Client: The target is a bacterial DUF433 domain-containing protein.

Target sequence: MQLVSRSPDIMSGTPCFAGTRVPVKHLFDYLENGSTLEDFLQDFPAIDRERAVAVLEAARLHLIADAAAA

Starting minibinder: GLIEQLKRVKKALEEVRESGDEEAHERVKKALHDFARRLARSVYGSDDASPSQFEAVDLVFEAEKALGAAGAGDKKAIKRIIKDLEEILELLAA

Structure prediction before any mutation:
């Protein structure tokens, strides 16, 4: 399952949630600025909770894998 | 509208830069976040949003992050953020 895609024709190649023009970075923008996942889902209805959580899990696993490889 | 709202946020931030008032700084952080969400909803809810409008959304969240990291007395950081808000106003006027 592809969570993130990029295309030069969509947001100038910015990585977006697959099948949308919503940049993945906005999920993190919300969380980093004190908003909740629910706030993000409300403001970006193209993104369901399952996909947002999957992106968060992928980022967590990526960080853990990087630390283990060191 | 959105432009008038952001102008009010920018003015309040200019006052924080002059005073260093922590409570005012916290109020501006909340106001900027409210604006950022309103802008995101408007741009991403539009079928015909321009590249400048999407860029404005990106820049406003970067300005928010910078404001959250800056203390009320960090005049240099706050001045830079004010310039970012001016750039956002230009992008929205385009």
């Amino acid at each position: 399952m592809q969570l993130v895609s990029r295309s030069p024709d969509i947001m100038s190649g910015t990585p977006c949630f697959a099948g949308t023009r919503v940049p993945v970075k906005h999920l993190f923008d919300y969380l980093e600025n004190g908003s909740t996942l629910e706030d993000f889902l409300q403001d970006f209805p193209a993104i369901d909770r399952e996909r947002a959580v999957a992106v968060l899990e992928a980022a967590r696993l990526h960080l853990i894998a990087d630390a283990a490889a060191a | 509208g959105l432009i008038e709202q952001l102008k009010r946020v920018k003015k309040a931030l200019e006052e924080v830069r002059e005073s260093g008032d922590e409570e005012a700084h916290e109020r501006v952080k909340k106001a900027l976040h409210d604006f950022a969400r309103r802008l995101a909803r408007s741009v991403y809810g539009s079928d015909d949003a321009s590249p400048s409008q999407f860029e404005a959304v990106d820049l406003v969240f970067e300005a928010e992050k910078a404001l959250g990291a800056a203390g009320a007395g960090d005049k240099k950081a706050i001045k830079r953020i004010i310039k970012d808000l001016e750039e956002i106003l230009e992008l929205l006027a385009a």

None of these binders has been made or assayed, so all structures and binding effects are predictions.

What does A40I do in the binder?

Consultant: The modelled interface deteriorates, so alanine stays. A40, on helix 2, rests against target F44. Isoleucine also reaches target Y30, while binder R37 loses that ring and gains a hydrogen bond to target Q42. The bulkier side chain may crowd the arginine out of place.

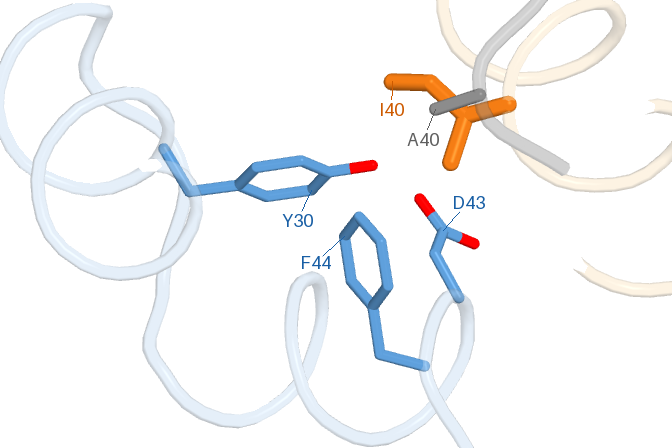
A40I, with the old side chain in gray, the new one in orange, and target Y30, D43 and F44 in blue. The close-ups each come from a single predicted structure, whose polar contacts are dashed; only those that persist from model to model count as bonds in the text.

Client: What about F54Y?

Consultant: The modelled interface improves, and this variant becomes the parent sequence. Both rings sit against target M11 and R21 from helix 3. The added hydroxyl may suit the polar surroundings of an arginine, but no new contact accounts for the gain.

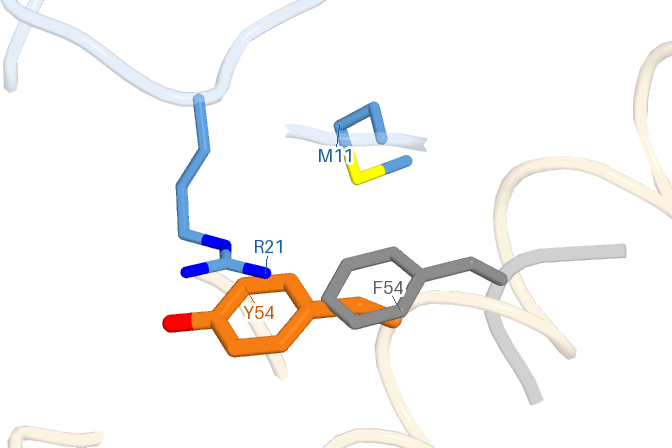
F54Y beside target M11 and R21.

Client: How do R37E and E64D fare together?

Consultant: The modelled interface deteriorates sharply. R37, on helix 2, forms salt bridges with target D39 and D43; glutamate loses both and puts a negative charge near D43. On helix 3, D64 keeps the hydrogen bond to target N33 but loses the packing. Charge reversal beside an acidic patch is the likely problem, though the substitutions are not separated.

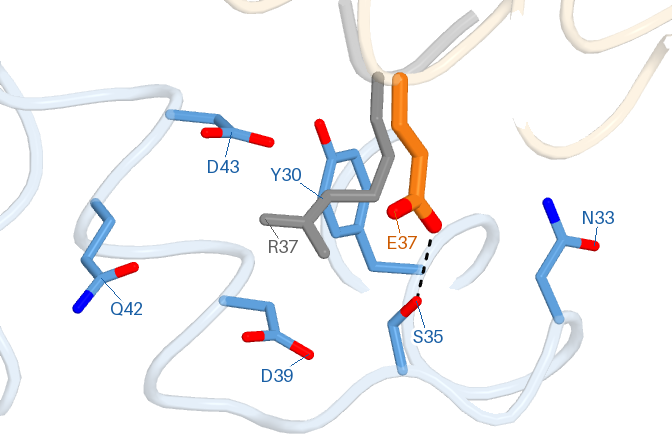
R37E near target Y30, S35, D39 and D43.

Client: And R37N, R41K and F61Y?

Consultant: They bring a large deterioration in the modelled interface. In the parent sequence, both arginines pair with target D43, and F61 lies against target H26, D29 and Y30. The variant cannot be placed reliably on the target, so its contacts are unknown and no single substitution can be blamed.

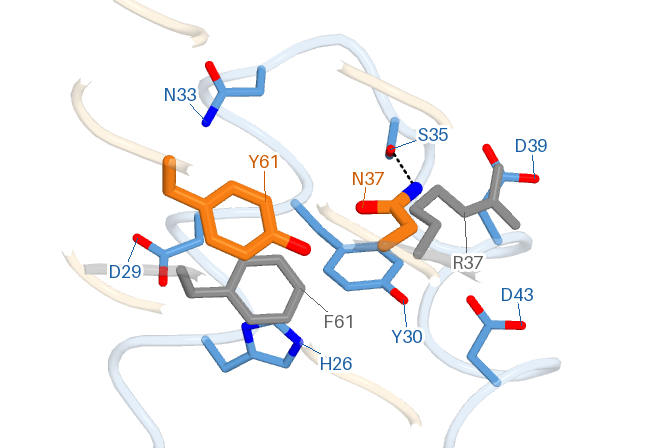
R37N and F61Y with target H26, D29, Y30, D39 and D43.

Client: What happens with R41S, Y44M and E64R?

Consultant: The modelled interface deteriorates greatly. Serine touches target D43 but cannot form the salt bridge. Binder Y44, on helix 2, hydrogen-bonds to the backbone of target R21 and lies against target R21, V22 and F44; methionine keeps only F44. R64 still bonds to target N33, but binder K65 loses its salt bridge to target E32. Any of these losses could contribute.

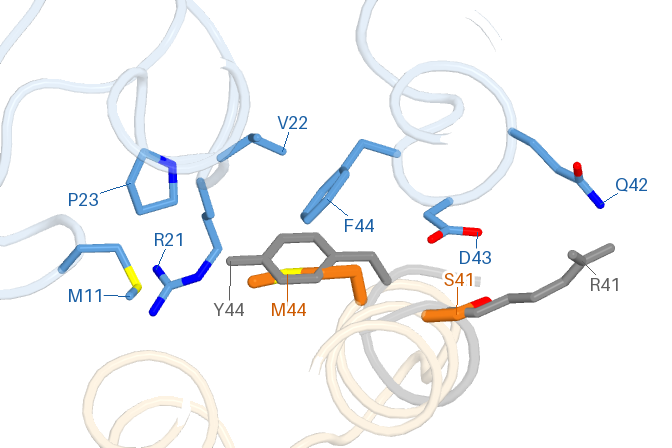
Y44M and R41S among target R21, V22, D43 and F44.

Client: Suppose the binder takes R37Y and R41Y?

Consultant: The modelled interface deteriorates severely, and no dependable binding arrangement emerges. Tyrosines are large but neutral, so they cannot replace the arginines' salt bridges to target D39 and D43. Bulk alone is probably not enough for this patch.

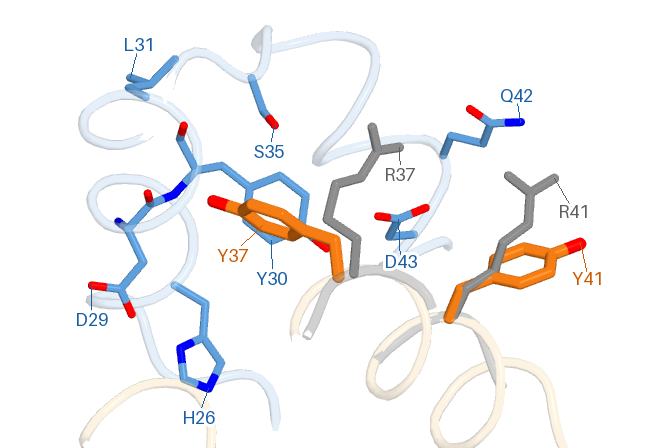
R37Y and R41Y laid onto the parent sequence's pose, near target Y30, Q42 and D43.

Client: What comes of Y54L with F61N?

Consultant: There is a steep deterioration in the modelled interface. L54 keeps target M11 but loses R21. N61 touches and hydrogen-bonds to target D29, giving up the rings of H26 and Y30. Binder R37 also loses its salt bridge to target D39. The new polar bond seems a poor exchange for so much packing.

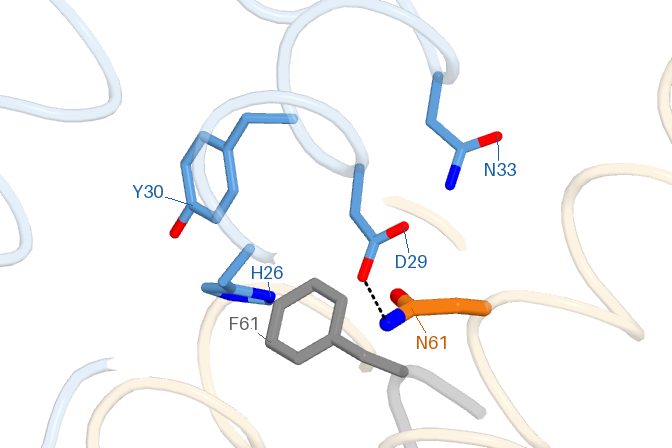
F61N facing target H26, D29, Y30 and N33.

Client: How does H33N do alone?

Consultant: The modelled interface deteriorates, and the parent sequence still carries only F54Y. Binder H33, on helix 2, leans on target N33 and hydrogen-bonds to target S35. The smaller asparagine only grazes the former and loses the bond, which may explain the decline. Elsewhere, target D29 gains a salt bridge with binder K65 but also comes near the like-charged binder E62.

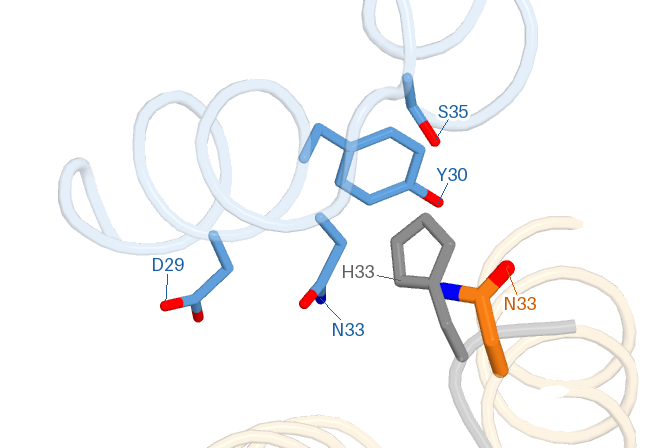
Binder H33N next to target Y30, N33 and S35.

Client: What about R41T, Y44F and F61N?

Consultant: Together they make the modelled interface deteriorate badly, leaving the binder's placement uncertain. Threonine lacks the charge that pairs with target D43, phenylalanine lacks the hydroxyl available to the backbone of target R21, and asparagine offers little nonpolar surface to target H26 and Y30. Those explanations rest on chemistry alone.

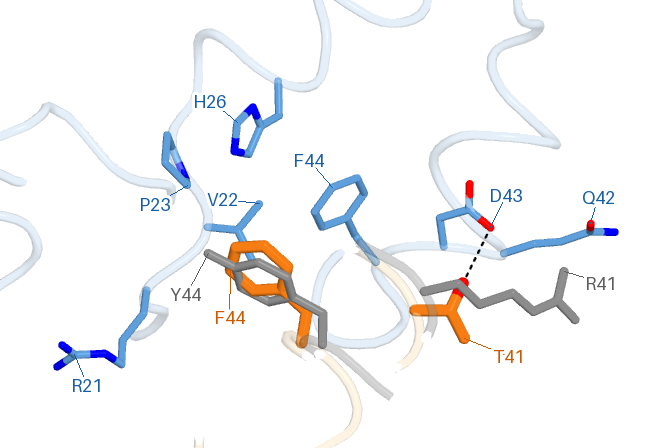
Binder Y44F and R41T with target R21, V22, D43 and F44.

Client: And the combination of R41K, D58A and F61A?

Consultant: The modelled interface deteriorates by a wide margin, and the binder shifts. K41 preserves the salt bridge to target D43, but A58, on helix 3, loses the one to target K25. A61 gives up target H26 and Y30, though its backbone bonds to target N33. Trimming both helix 3 side chains plausibly unseats the binder.

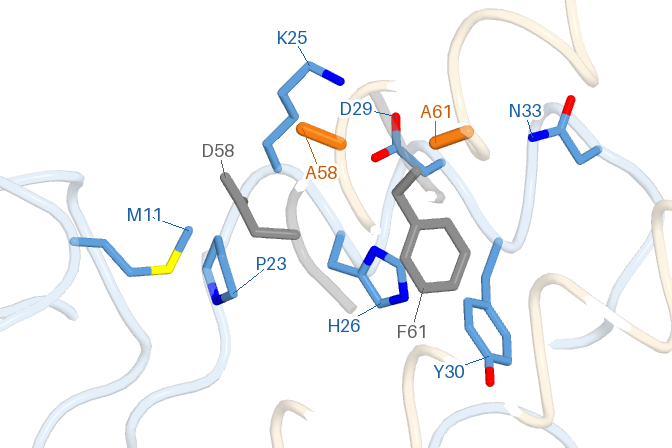
F61A and D58A opposite target K25, H26, D29 and Y30.

Client: What does pairing H33N with F61L give?

Consultant: An improvement in the modelled interface, so both substitutions join the parent sequence. Leucine retains phenylalanine's contacts with target H26, D29 and Y30 and adds a backbone hydrogen bond to target N33. This time the binder's new asparagine keeps the bond to target S35, while binder R37 gains one to target Q42. Since H33N alone is unfavorable, F61L appears to make the difference, perhaps by letting the helices settle differently.

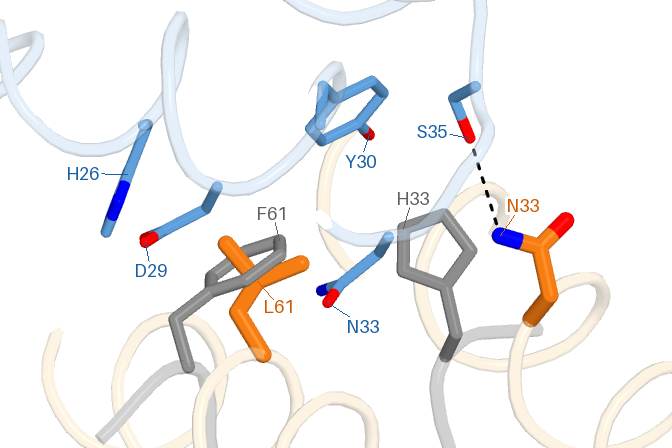
F61L and H33N with target H26, Y30, N33 and S35.

Client: Where do R41Y and Y44N lead?

Consultant: To a major deterioration of the modelled interface. Y41 touches target D43 without arginine's salt bridge. In the current parent sequence, Y44 spans target V22, P23, H26 and F44, whereas asparagine reaches only F44. Lost charge pairing and lost ring surface may both matter.

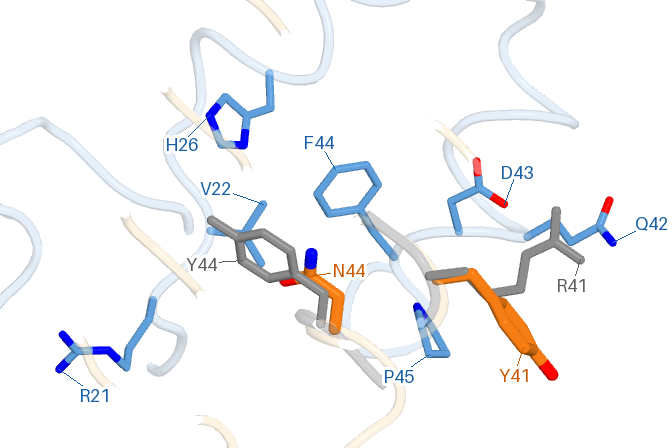
Y44N and R41Y near target V22, H26, D43 and F44.

Client: What is the effect of E64K?

Consultant: The modelled interface deteriorates strongly from this one substitution. E64 rests on target N33, while lysine only brushes target N33 and S35. Binder N33 loses its bond to target S35, and binder R37 leaves target Y30. A positive charge here may disturb those neighbors, although the contacts do not establish that.

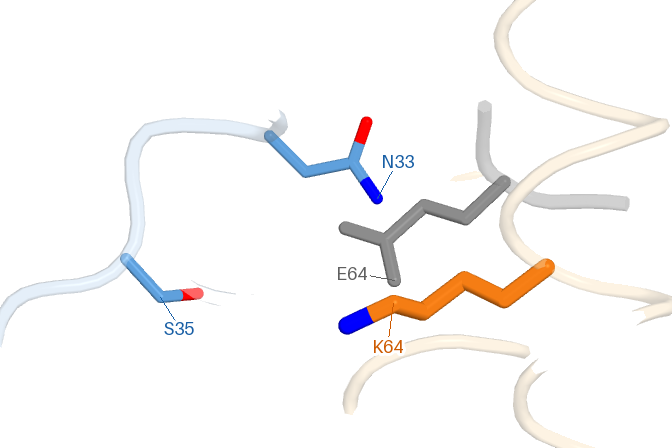
E64K beside target N33 and S35.

Client: How about R41H with K65E?

Consultant: The modelled interface deteriorates heavily. H41 bonds to the backbone of target Q42 but loses the salt bridge to D43. K65, on helix 3, pairs with target D29 and E32, and glutamate puts a like charge beside both. Binder E62 also loses its pairing with target K25. Poorer charge matching on both helices is the likely cause.

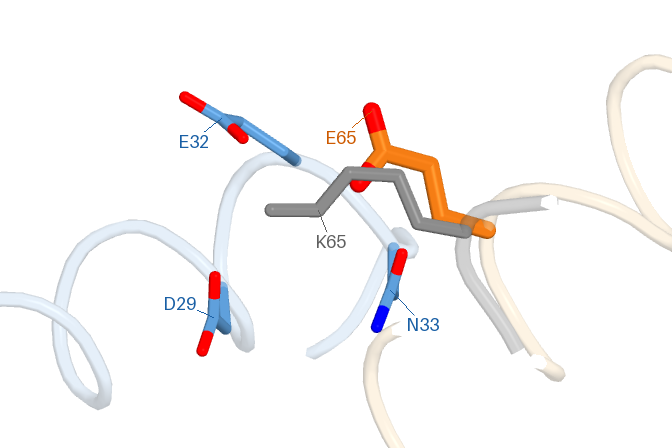
K65E with target D29, E32 and N33.

Client: What do E22P, P51A and E64G do?

Consultant: With these the modelled interface improves, and all three enter the parent sequence. Binder positions 22, on helix 2, and 51, on helix 3, have no lasting target contact before or after. G64 scarcely reaches target N33, where glutamate rested. Binder K65 now lies against target D29, though also near the positive target K25. The contacts do not clearly explain the gain or single out a substitution.

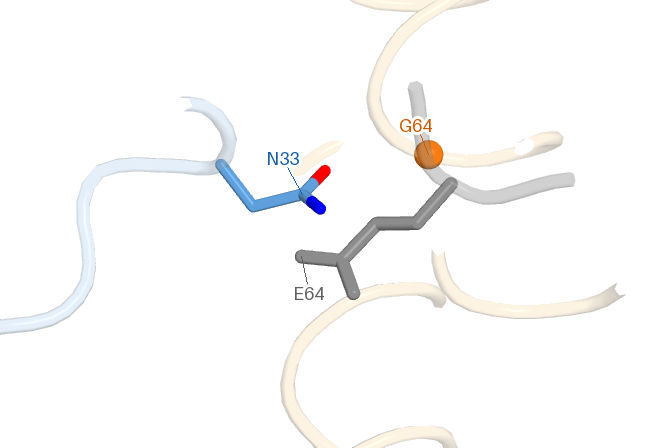
E64G next to target N33.

Client: And R37V, D58E and L61V?

Consultant: The modelled interface deteriorates drastically, with no trustworthy placement for the variant. In the parent sequence, R37 engages target Y30, D39, Q42 and D43, D58 pairs with target K25, and L61 covers target H26, D29 and Y30. Short, neutral valines probably lack the reach for either site, and the part played by E58 is unclear.

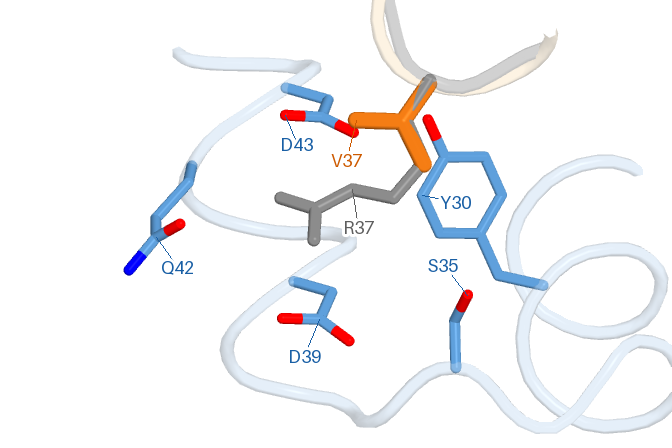
R37V laid onto the parent sequence's pose, near target Y30, D39, Q42 and D43.

Client: What follows from E62D?

Consultant: The modelled interface is essentially unchanged, and the parent sequence keeps E62. Either acid on helix 3 forms a salt bridge with target K25 while sitting near target D29, so the difference in length seems unimportant.

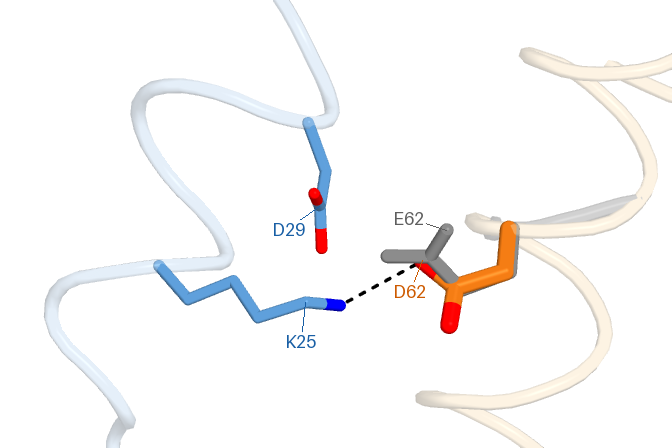
E62D with target K25 and D29.

Client: How does a variant with R37P, Y54L and D58E fare?

Consultant: Its modelled interface deteriorates substantially. Proline only skims target Y30 and D43, loses arginine's salt bridges and may distort helix 2. L54 still meets target M11 and R21, while E58 touches target H26 but no longer pairs with K25. R37P is the leading suspect, though it is not isolated.

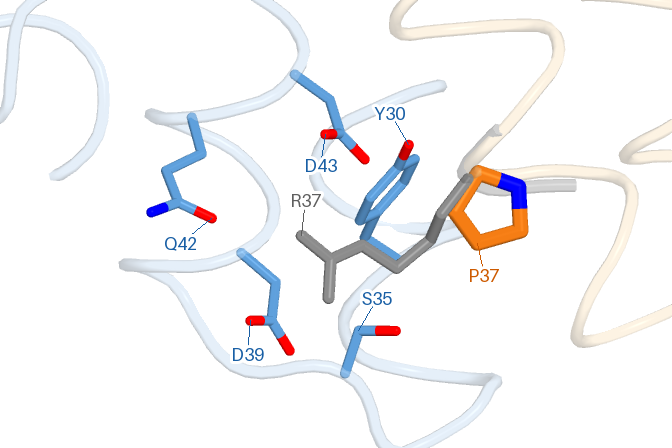
R37P facing target Y30, D39, Q42 and D43.

Client: Which design is best overall, and what does this target want from a binder?

Consultant: The best carries E22P, H33N, P51A, F54Y, F61L and E64G. Its modelled interface is confidently predicted and greatly improved over the start.

Final sequence: GLIEQLKRVKKALEEVRESGDPEAHERVKKALNDFARRLARSVYGSDDASASQYEAVDLVLEAGKALGAAGAGDKKAIKRIIKDLEEILELLAA

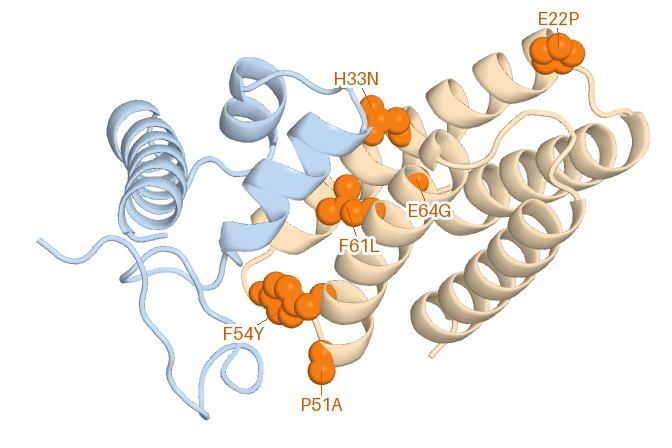
The final complex, with the target in pale blue, the binder in pale orange and side chains that differ from the start as orange spheres.

On helix 2, the predictions favor arginines at 37 and 41 against the target's D39 and D43 patch, and tyrosine at 44 across target V22, P23, H26 and F44. Every variant replacing one of these fares far worse, though always alongside other substitutions. They also favor a small alanine at 40 and a side chain at 33 that hydrogen-bonds to target S35, with asparagine succeeding only in company with L61.

On helix 3, they favor tyrosine at 54 against target M11 and R21, and a nonpolar residue at 61, preferably leucine, long enough to reach target H26 and Y30. Acids at 58 and 62 complement target K25, and lysine at 65 complements target D29 and E32. The predictions argue against reversing the charge at 37 or 65, putting isoleucine at 40 or lysine at 64, and using small or amide side chains at 44 and 61.